User: The target is a DUF4160 domain-containing protein: MPKIFEYLGIVIFFYSNEHEPIHVHAKKGEFQSKAEFGIRNGEITEIKIKNISGASPLKGKELKNFEIFLEKYAEKIVEKWVNYFVYHKDVEFEKITKKLK

The starting binder is a nanobody: EVQLVESGGGLVQAGGSLRLSCAASGFTVKFNIVYWYRQAPGKEREWVAAIFHVGLRVYADSVKGRFTISRDNSKNTVYLQMNSLKPEDTAVYYCNVWAPHEDDDDYDYWGQGTQVTVSS

Co-folded model of the target and the binder:
């Protein structure tokens, strides 16, 4: 379960295997959600934010921060996912310390 | 001054459709993330969908491919097409624009809301 990013205290990481759509988990404190990426013709066309059984979902400002992070980093998340699960490469952890706009 | 004005709400039978509009002024919808939220009686306001400035669309799991967010930049307006409506979709629907600001004064504006009522 590698951490791949951290943004404003939200830890972004891979959790599950290759049998699911490309996705990432986001956790801050006790709150956790996942983002599933809809891909068509090699492009990200939509994102679904899903609840995780047994965890309270991200909401309020934390969800909004996660969403702006996704706007800027969705393509890089997919690249890291492919490198890790398809090519079996280690993936770099990146801490984002600047507020994204 | 930033204003968001929702419209298109109403009473509809289960299985029906509605299209909500969010007319924006004081900012450009193309250059901002615009959100739809809803609040049912006695419940917390919950996020439904967002459209990113590059056009990528993001949805809550609860709308399960039934809702589509879109935007018309020439009218500075964001839409929420709601299909296969269920009684649990009954809520006041709000549009919202938000962006973080380095001075702790986040840019956060809400419309007045539009009522959607879905009868069984």
């Amino acid at each position: 379960m590698p951490k791949i990013f951290e943004y404003l205290g939200i830890v972004i990481f891979f959790y599950s295997n290759e049998h699911e759509p490309i996705h990432v988990h986001a956790k801050k404190g006790e709150f956790q959600s996942k983002a599933e990426f809809g891909i068509r013709n090699g492009e990200i066309t939509e994102i679904k934010i899903k609840n995780i059984s047994g965890a309270s979902p991200l909401k309020g400002k934390e969800l909004k921060n996660f969403e702006i992070f996704l706007e800027k980093y969705a393509e890089k998340i997919v690249e890291k996912w492919v490198n890790y699960f398809v090519y079996h490469k280690d993936v770099e952890f990146e801490k984002i310390t600047k507020k994204l706009k | 001054e930033v204003q968001l004005v929702e419209s298109g709400g109403g009473l509809v039978q289960a299985g029906g459709s509605l299209r909500l509009s969010c007319a924006a002024s004081g900012f450009t919808v193309k250059f901002n993330i615009v959100y739809w939220y809803r609040q049912a009686p006695g419940k917390e306001r919950e996020w439904v969908a967002a459209i990113f400035h590059v056009g990528l669309r993001v949805y809550a799991d609860s709308v399960k491919g039934r809702f589509t967010i879109s935007r018309d930049n020439s009218k500075n307006t964001v839409y929420l097409q709601m299909n296969s409506l269920k009684p649990e979709d009954t809520a006041v629907y709000y549009c919202n624009v938000w962006a973080p600001h380095e001075d702790d004064d986040d840019y956060d504006y809400w419309g007045q809301g539009t009522q959607v009522t879905v009868s069984s």

How does it sit on the target?

Model: Every structure and outcome here is a computed prediction, with no assay behind it. Numbering runs sequentially along each chain, not by an antibody scheme.

The nanobody covers a strand and a helix of the target. In CDR2, its R57 and Y59 pair backbone to backbone with the strand at I47 and I49, while its L56 and V58 lie against strand residues. Along the helix, the binder's I33, W47, F52 and H53 cover the stretch from E67 to E71. Target K64 is surrounded by the binder's Y35, Y37, N96, W98 and D108.

User: Each step changes the current lead, initially this design. What does replacing H with S at position 53 do?

Model: It is predicted to destabilize the complex severely. The binder's H53 rests against target E71 and hydrogen-bonds to it through both side chain and backbone. The serine variant has no reliable placement, perhaps because such a short side chain cannot supply the ring's contacts.

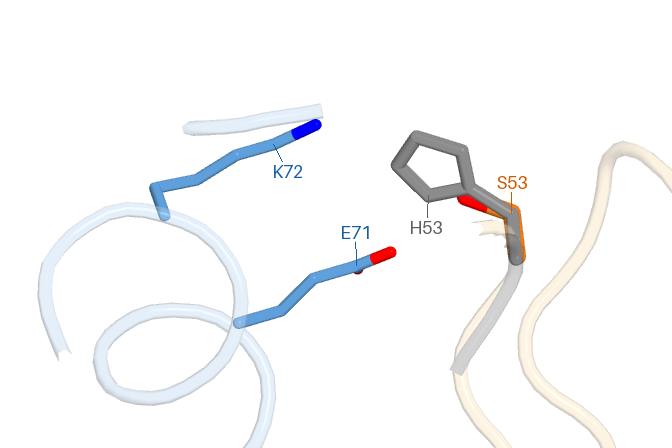
H to S at position 53, overlaid on the earlier pose near target E71 and K72, with the old side chain gray, the new one orange and target residues blue. In every panel, a dashed line is a polar contact in that particular model; the text counts only contacts that most of the models share.

User: What about Y to P at position 35 with D to E at position 106?

Model: That variant is a far poorer predicted binder, and its pose is uncertain. In the lead, Y35 lies against target K64, and D106 forms salt bridges with target K61 and K99. Proline could disturb the nanobody's own strand, but the replacements cannot be judged separately.

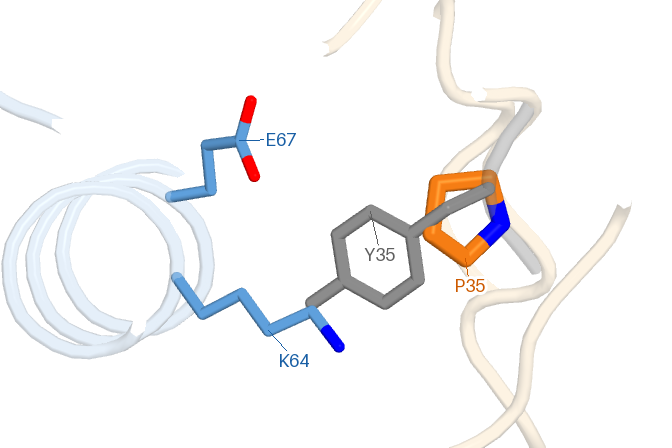
Y to P at position 35, overlaid on the earlier pose, with target K64 and E67.

User: And H to P at position 53 with V to L at position 58?

Model: Together they are predicted to destabilize the complex greatly, leaving no trustworthy pose. The binder's V58 normally touches target I47 and I49. Leucine keeps that hydrophobic character, whereas proline removes the histidine facing target E71 and constrains the loop, making it the likelier culprit.

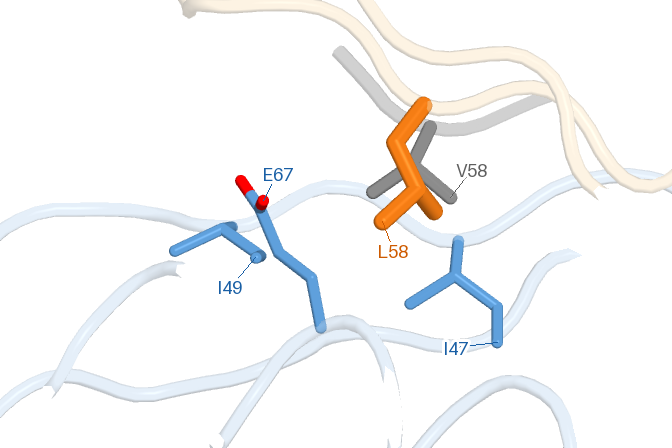
V to L at position 58, with target I47, I49 and E67.

User: How does G to R at position 55 fare?

Model: It gives a much poorer predicted binder. G55 in CDR2 has no consistent contact with the target, and the variant cannot be placed with confidence, so contacts do not explain the result.

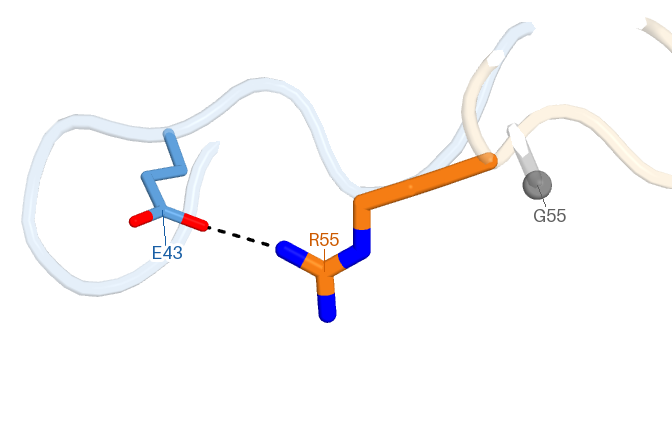
G to R at position 55, with target E43.

User: What happens with N to T at position 96?

Model: The complex is predicted to be strongly destabilized, with no dependable pose. N96 in CDR3 hydrogen-bonds to target K64. Threonine is also polar, but being shorter and branched, it may not reach the lysine.

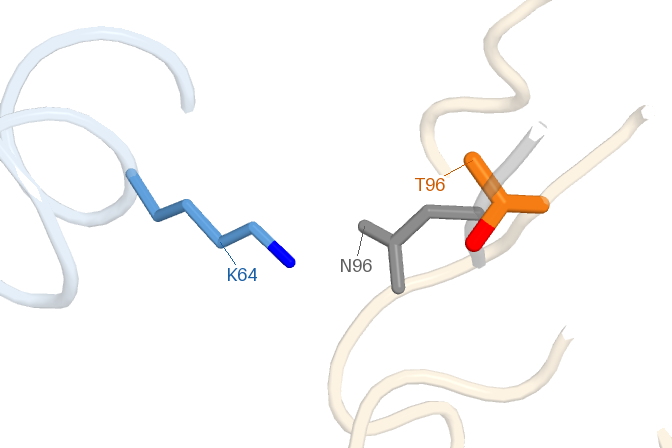
N to T at position 96, with target K64.

User: And R to T at position 57?

Model: Predicted stability is essentially unchanged, and the lead keeps R57. Either residue pairs with target I47 through the backbone, which probably explains the tolerance. A salt bridge appears between binder D104 and target K99, without evident benefit.

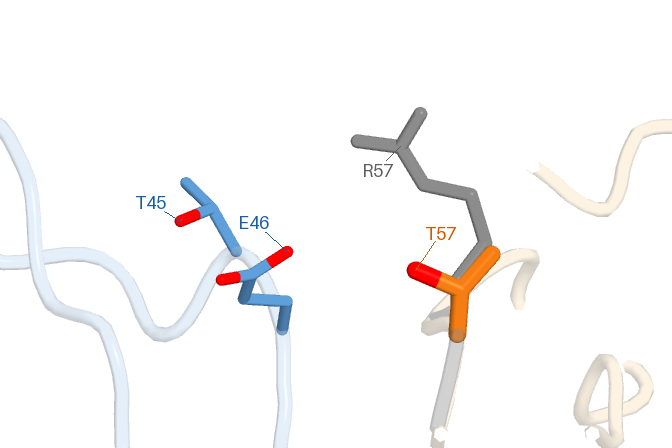
R to T at position 57, with target T45 and E46.

User: What about I to R at position 33 with G to R at position 55?

Model: This is a far better predicted binder and becomes the current lead. I33 in CDR1 simply rests against target I68 and E71. R33 still touches I68, but adds a salt bridge to E71 and a hydrogen bond to the backbone of target K101, despite the like charge of target K72 nearby. The binder's R55 only grazes target T45.

Elsewhere, binder R57 gains backbone pairing with T45, while binder W47 and H53 each give up a hydrogen bond to the helix. Since R55 alone does badly, R33 appears to make the difference, though it is not tested without R55.

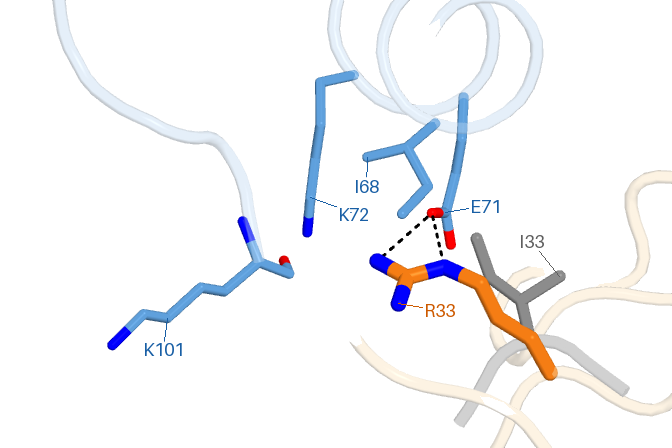
I to R at position 33, with target I68, E71, K72 and K101.

User: What does L to G at position 56 do to that design?

Model: It is predicted to destabilize the complex substantially. The binder's L56 spans the target's strand and helix, touching T45, E46, I47 and E71. Glycine makes no lasting contact, and neighboring R57 loses its pairing with T45. The leucine seems to fill this space and steady the backbone beside it.

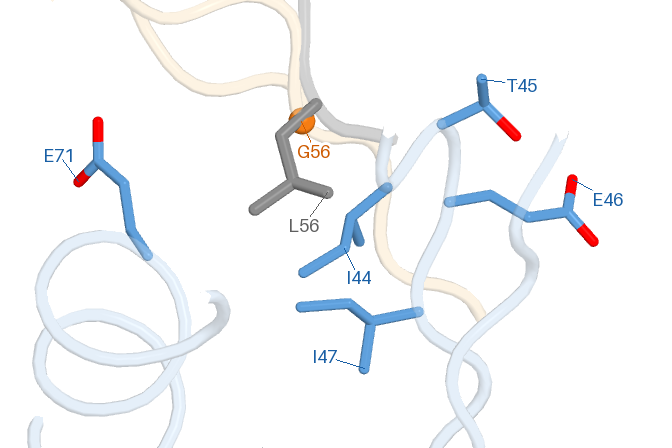
L to G at position 56, with target I44, T45, E46, I47 and E71.

User: And F to M at position 52?

Model: Methionine is predicted to stabilize the complex, and it is carried forward. The binder's F52 lies against target E67 and E71; M52 reaches I68 as well. Binder H53 regains its backbone hydrogen bond to E71, although binder D61 loses touch with target N51. A flexible hydrophobic chain may follow the helix surface more closely than a rigid ring.

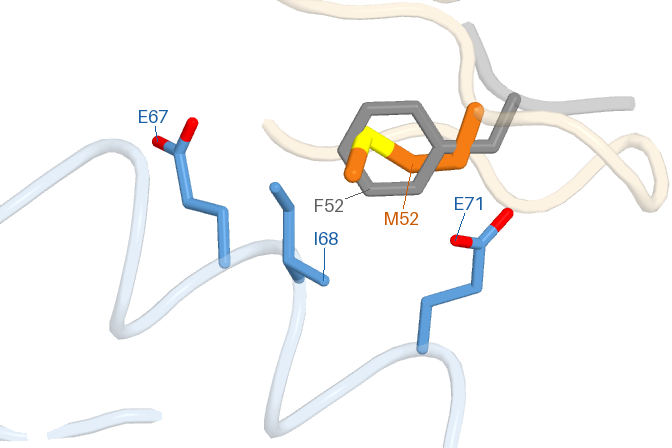
F to M at position 52, with target E67, I68 and E71.

User: How about L to T at position 56 with Y to L at position 59?

Model: The result is a much poorer predicted binder whose placement is unresolved. Threonine offers less bulk where L56 bridges the target's strand and helix. The binder's Y59 lies against target E46 and pairs with the strand's backbone, so either replacement could be responsible.

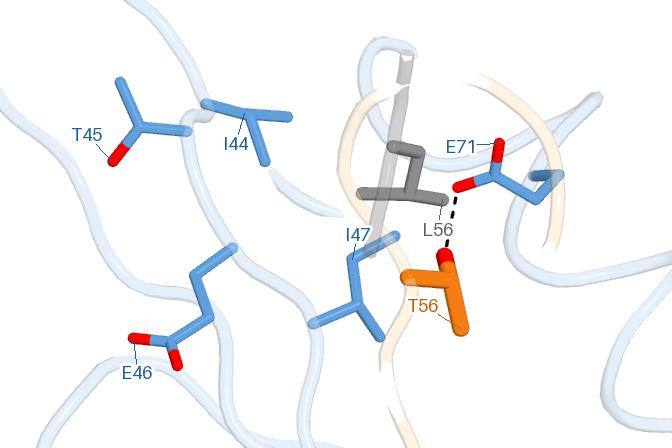
L to T at position 56, with target I44, T45, E46, I47 and E71.

User: And L to N at position 56 with D to E at position 106?

Model: These are predicted to destabilize the complex markedly. The binder's N56 only brushes the surface that leucine covers, and its R57 again loses the pairing with target T45. Binder E106 retains the salt bridge to target K61. That points toward the polar replacement at 56, without isolating it.

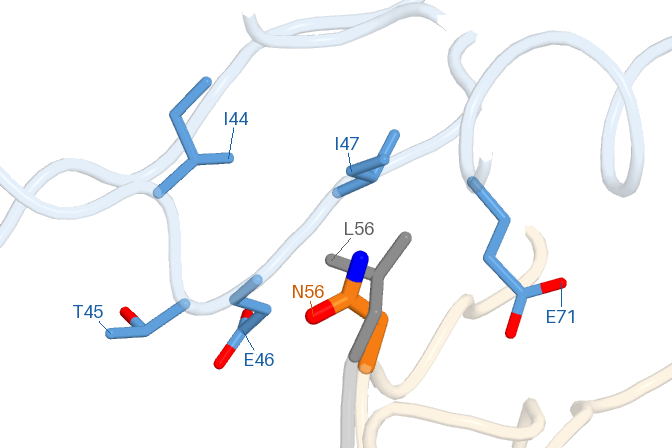
L to N at position 56, with target I44, T45, E46, I47 and E71.

User: What comes of V to L at position 58 with W to D at position 98?

Model: The pair makes a better predicted binder, and both enter the current lead. W98 in CDR3 lies against target K61, K64 and I68; D98 exchanges that coverage for a salt bridge to K64. Binder L58 keeps valine's contacts with target I47 and E67, but not I49.

Binder W47 recovers its hydrogen bond to E67, while binder P100, H101 and D106 lose contacts. Matching the charge of K64 may outweigh those losses, but the credit belongs to the pair.

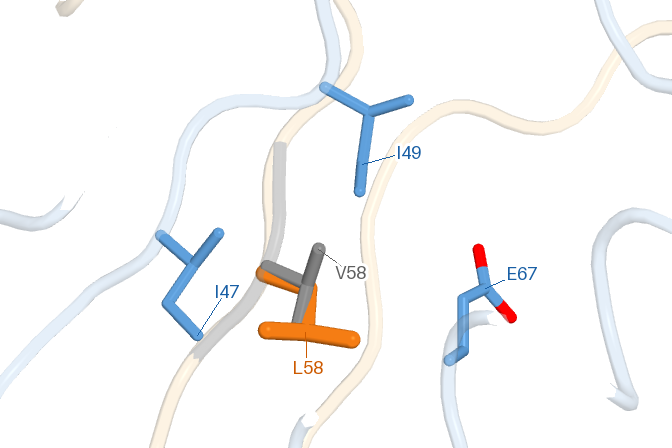
V to L at position 58, with target I47, I49 and E67.

User: What about V to I at position 54 with L to P at position 58?

Model: A large destabilization is predicted, and no pose is convincing. The binder's V54 bonds to target E71 through its backbone, which isoleucine could also do. Proline is more suspect, since it would remove L58's contacts and might distort the segment that pairs with the target's strand.

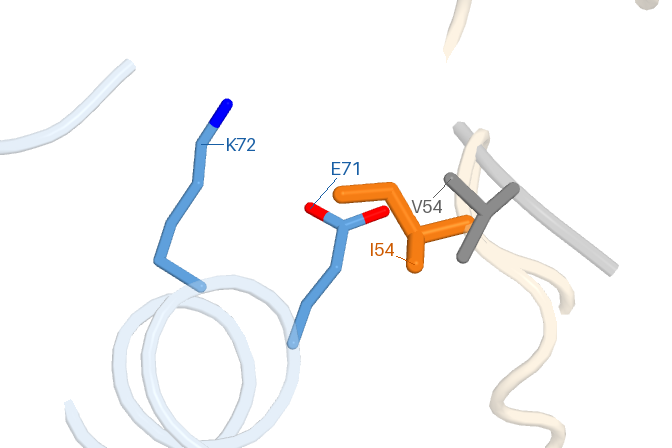
V to I at position 54, overlaid on the earlier pose, with target E71 and K72.

User: And Y to Q at position 35 with L to Y at position 58?

Model: This variant is a far poorer predicted binder, with no settled placement. Glutamine removes the ring beside target K64, while tyrosine may crowd the space leucine occupies against target I47 and E67. Their effects cannot be separated.

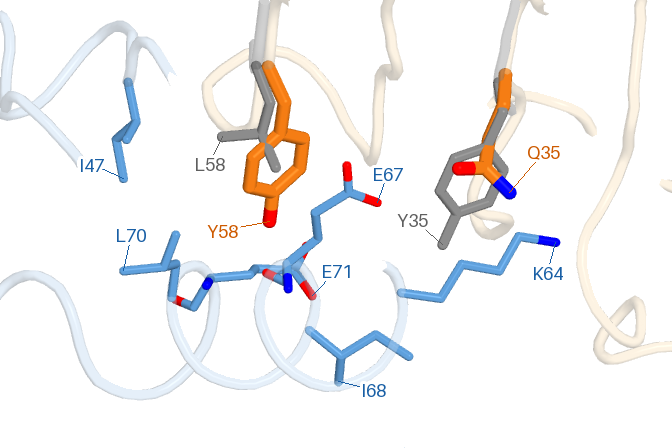
L to Y at position 58 and Y to Q at position 35, overlaid on the earlier pose, with target I47, K64, E67, I68, L70 and E71.

User: How do Y to R at position 59 and D to A at position 98 fare?

Model: They are predicted to destabilize the complex considerably. Binder R59 preserves the backbone pairing and adds a salt bridge to target E46, but sits near the positive target K48. Binder A98 loses the salt bridge to K64 and hardly reaches it, and L58 slips off target I47. The new charge pair apparently does not offset these costs.

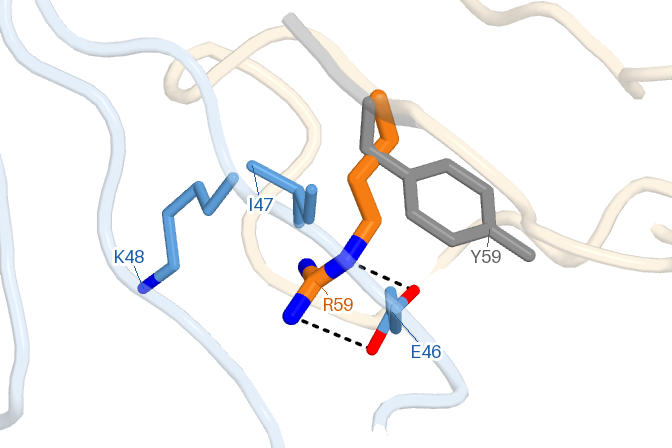
Y to R at position 59, with target E46, I47 and K48.

User: What does R to K at position 33 do?

Model: Lysine makes it a poorer predicted binder. K33 still touches target I68 but lacks arginine's salt bridge to E71, and binder M52 loses contact with E67 and I68. A new hydrogen bond from binder H53 to E71 does not compensate. Arginine's reach and broad charged tip seem to matter beyond charge alone.

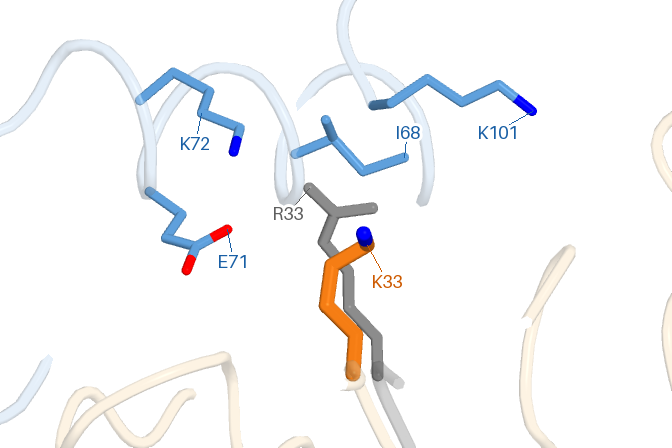
R to K at position 33, with target I68, E71, K72 and K101.

User: And R to S at position 33 with M to F at position 52?

Model: The complex is predicted to be heavily destabilized, and its pose becomes doubtful. Serine cannot form R33's salt bridge to target E71, and phenylalanine reverses the earlier gain against the helix. Both may contribute.

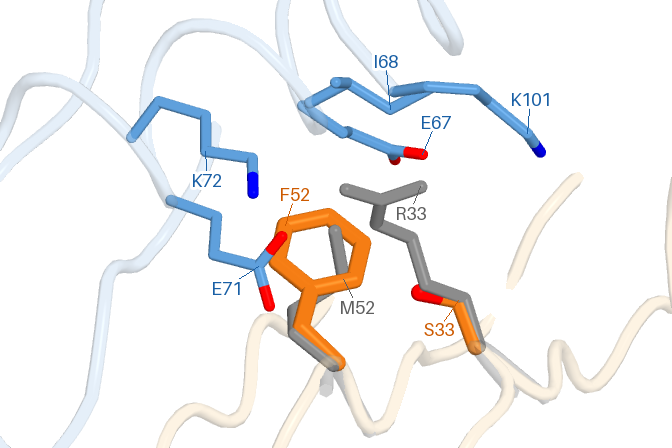
R to S at position 33 and M to F at position 52, overlaid on the earlier pose, with target E67, I68, E71, K72 and K101.

User: What about R to Q at position 33 with R to K at position 57?

Model: That is a much poorer predicted binder, lacking a reliable pose. Glutamine removes the charge facing target E71. The binder's R57 pairs with target T45 and I47 through its backbone and tolerates threonine in the starting design, so suspicion falls mainly on position 33.

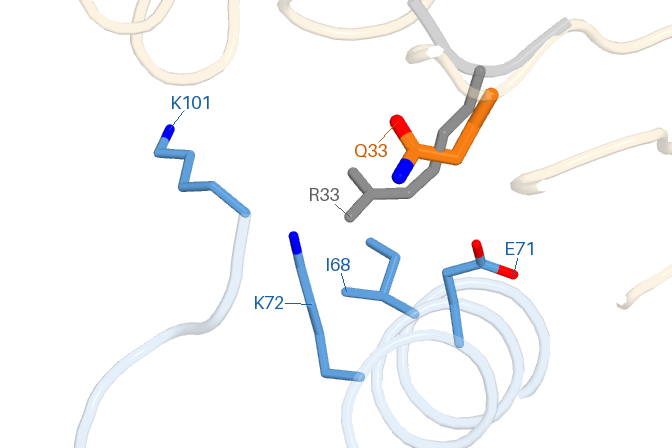
R to Q at position 33, with target I68, E71, K72 and K101.

User: Which design comes out best overall?

Model: It is the current lead, carrying R33, M52, R55, L58 and D98: EVQLVESGGGLVQAGGSLRLSCAASGFTVKFNRVYWYRQAPGKEREWVAAIMHVRLRLYADSVKGRFTISRDNSKNTVYLQMNSLKPEDTAVYYCNVDAPHEDDDDYDYWGQGTQVTVSS

It is a far better predicted binder than the starting design, and its interface is modelled with confidence.

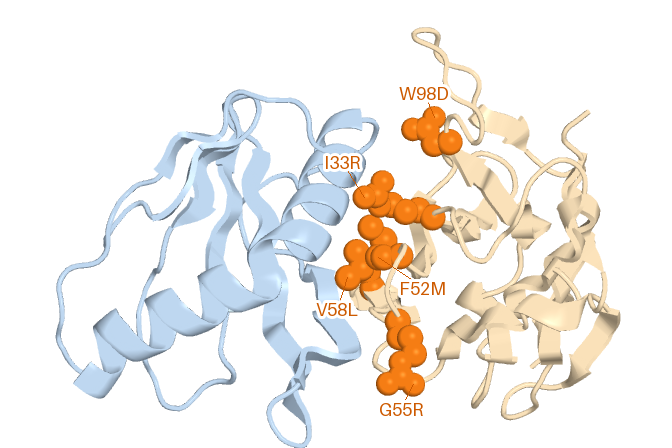
The whole final complex, with the target pale blue, the binder pale orange and side chains that differ from the start as orange spheres.

User: So what does this target want from a binder?

Model: The predictions favor a binder that pairs with the target's strand while matching the charges on its helix. Binder positions 57 and 59 supply backbone hydrogen bonds to T45, I47 and I49. Beside them, moderately sized hydrophobic side chains suit positions 56 and 58, with leucine at both in the best design.

On the helix, target E71 is best served by binder R33 and H53, with flexible M52 lying across E67, I68 and E71 and framework W47 alongside. Target K64 is met by binder Y35, N96 and D98, though the aspartate's benefit is seen only together with L58.

The predictions argue against shrinking position 53 or 56, putting threonine at 96, or giving up arginine at 33, even for lysine. Arginine at 55 fares badly without R33. Prolines at the interface and a bulky ring at 58 also look risky, although that evidence comes only from paired replacements.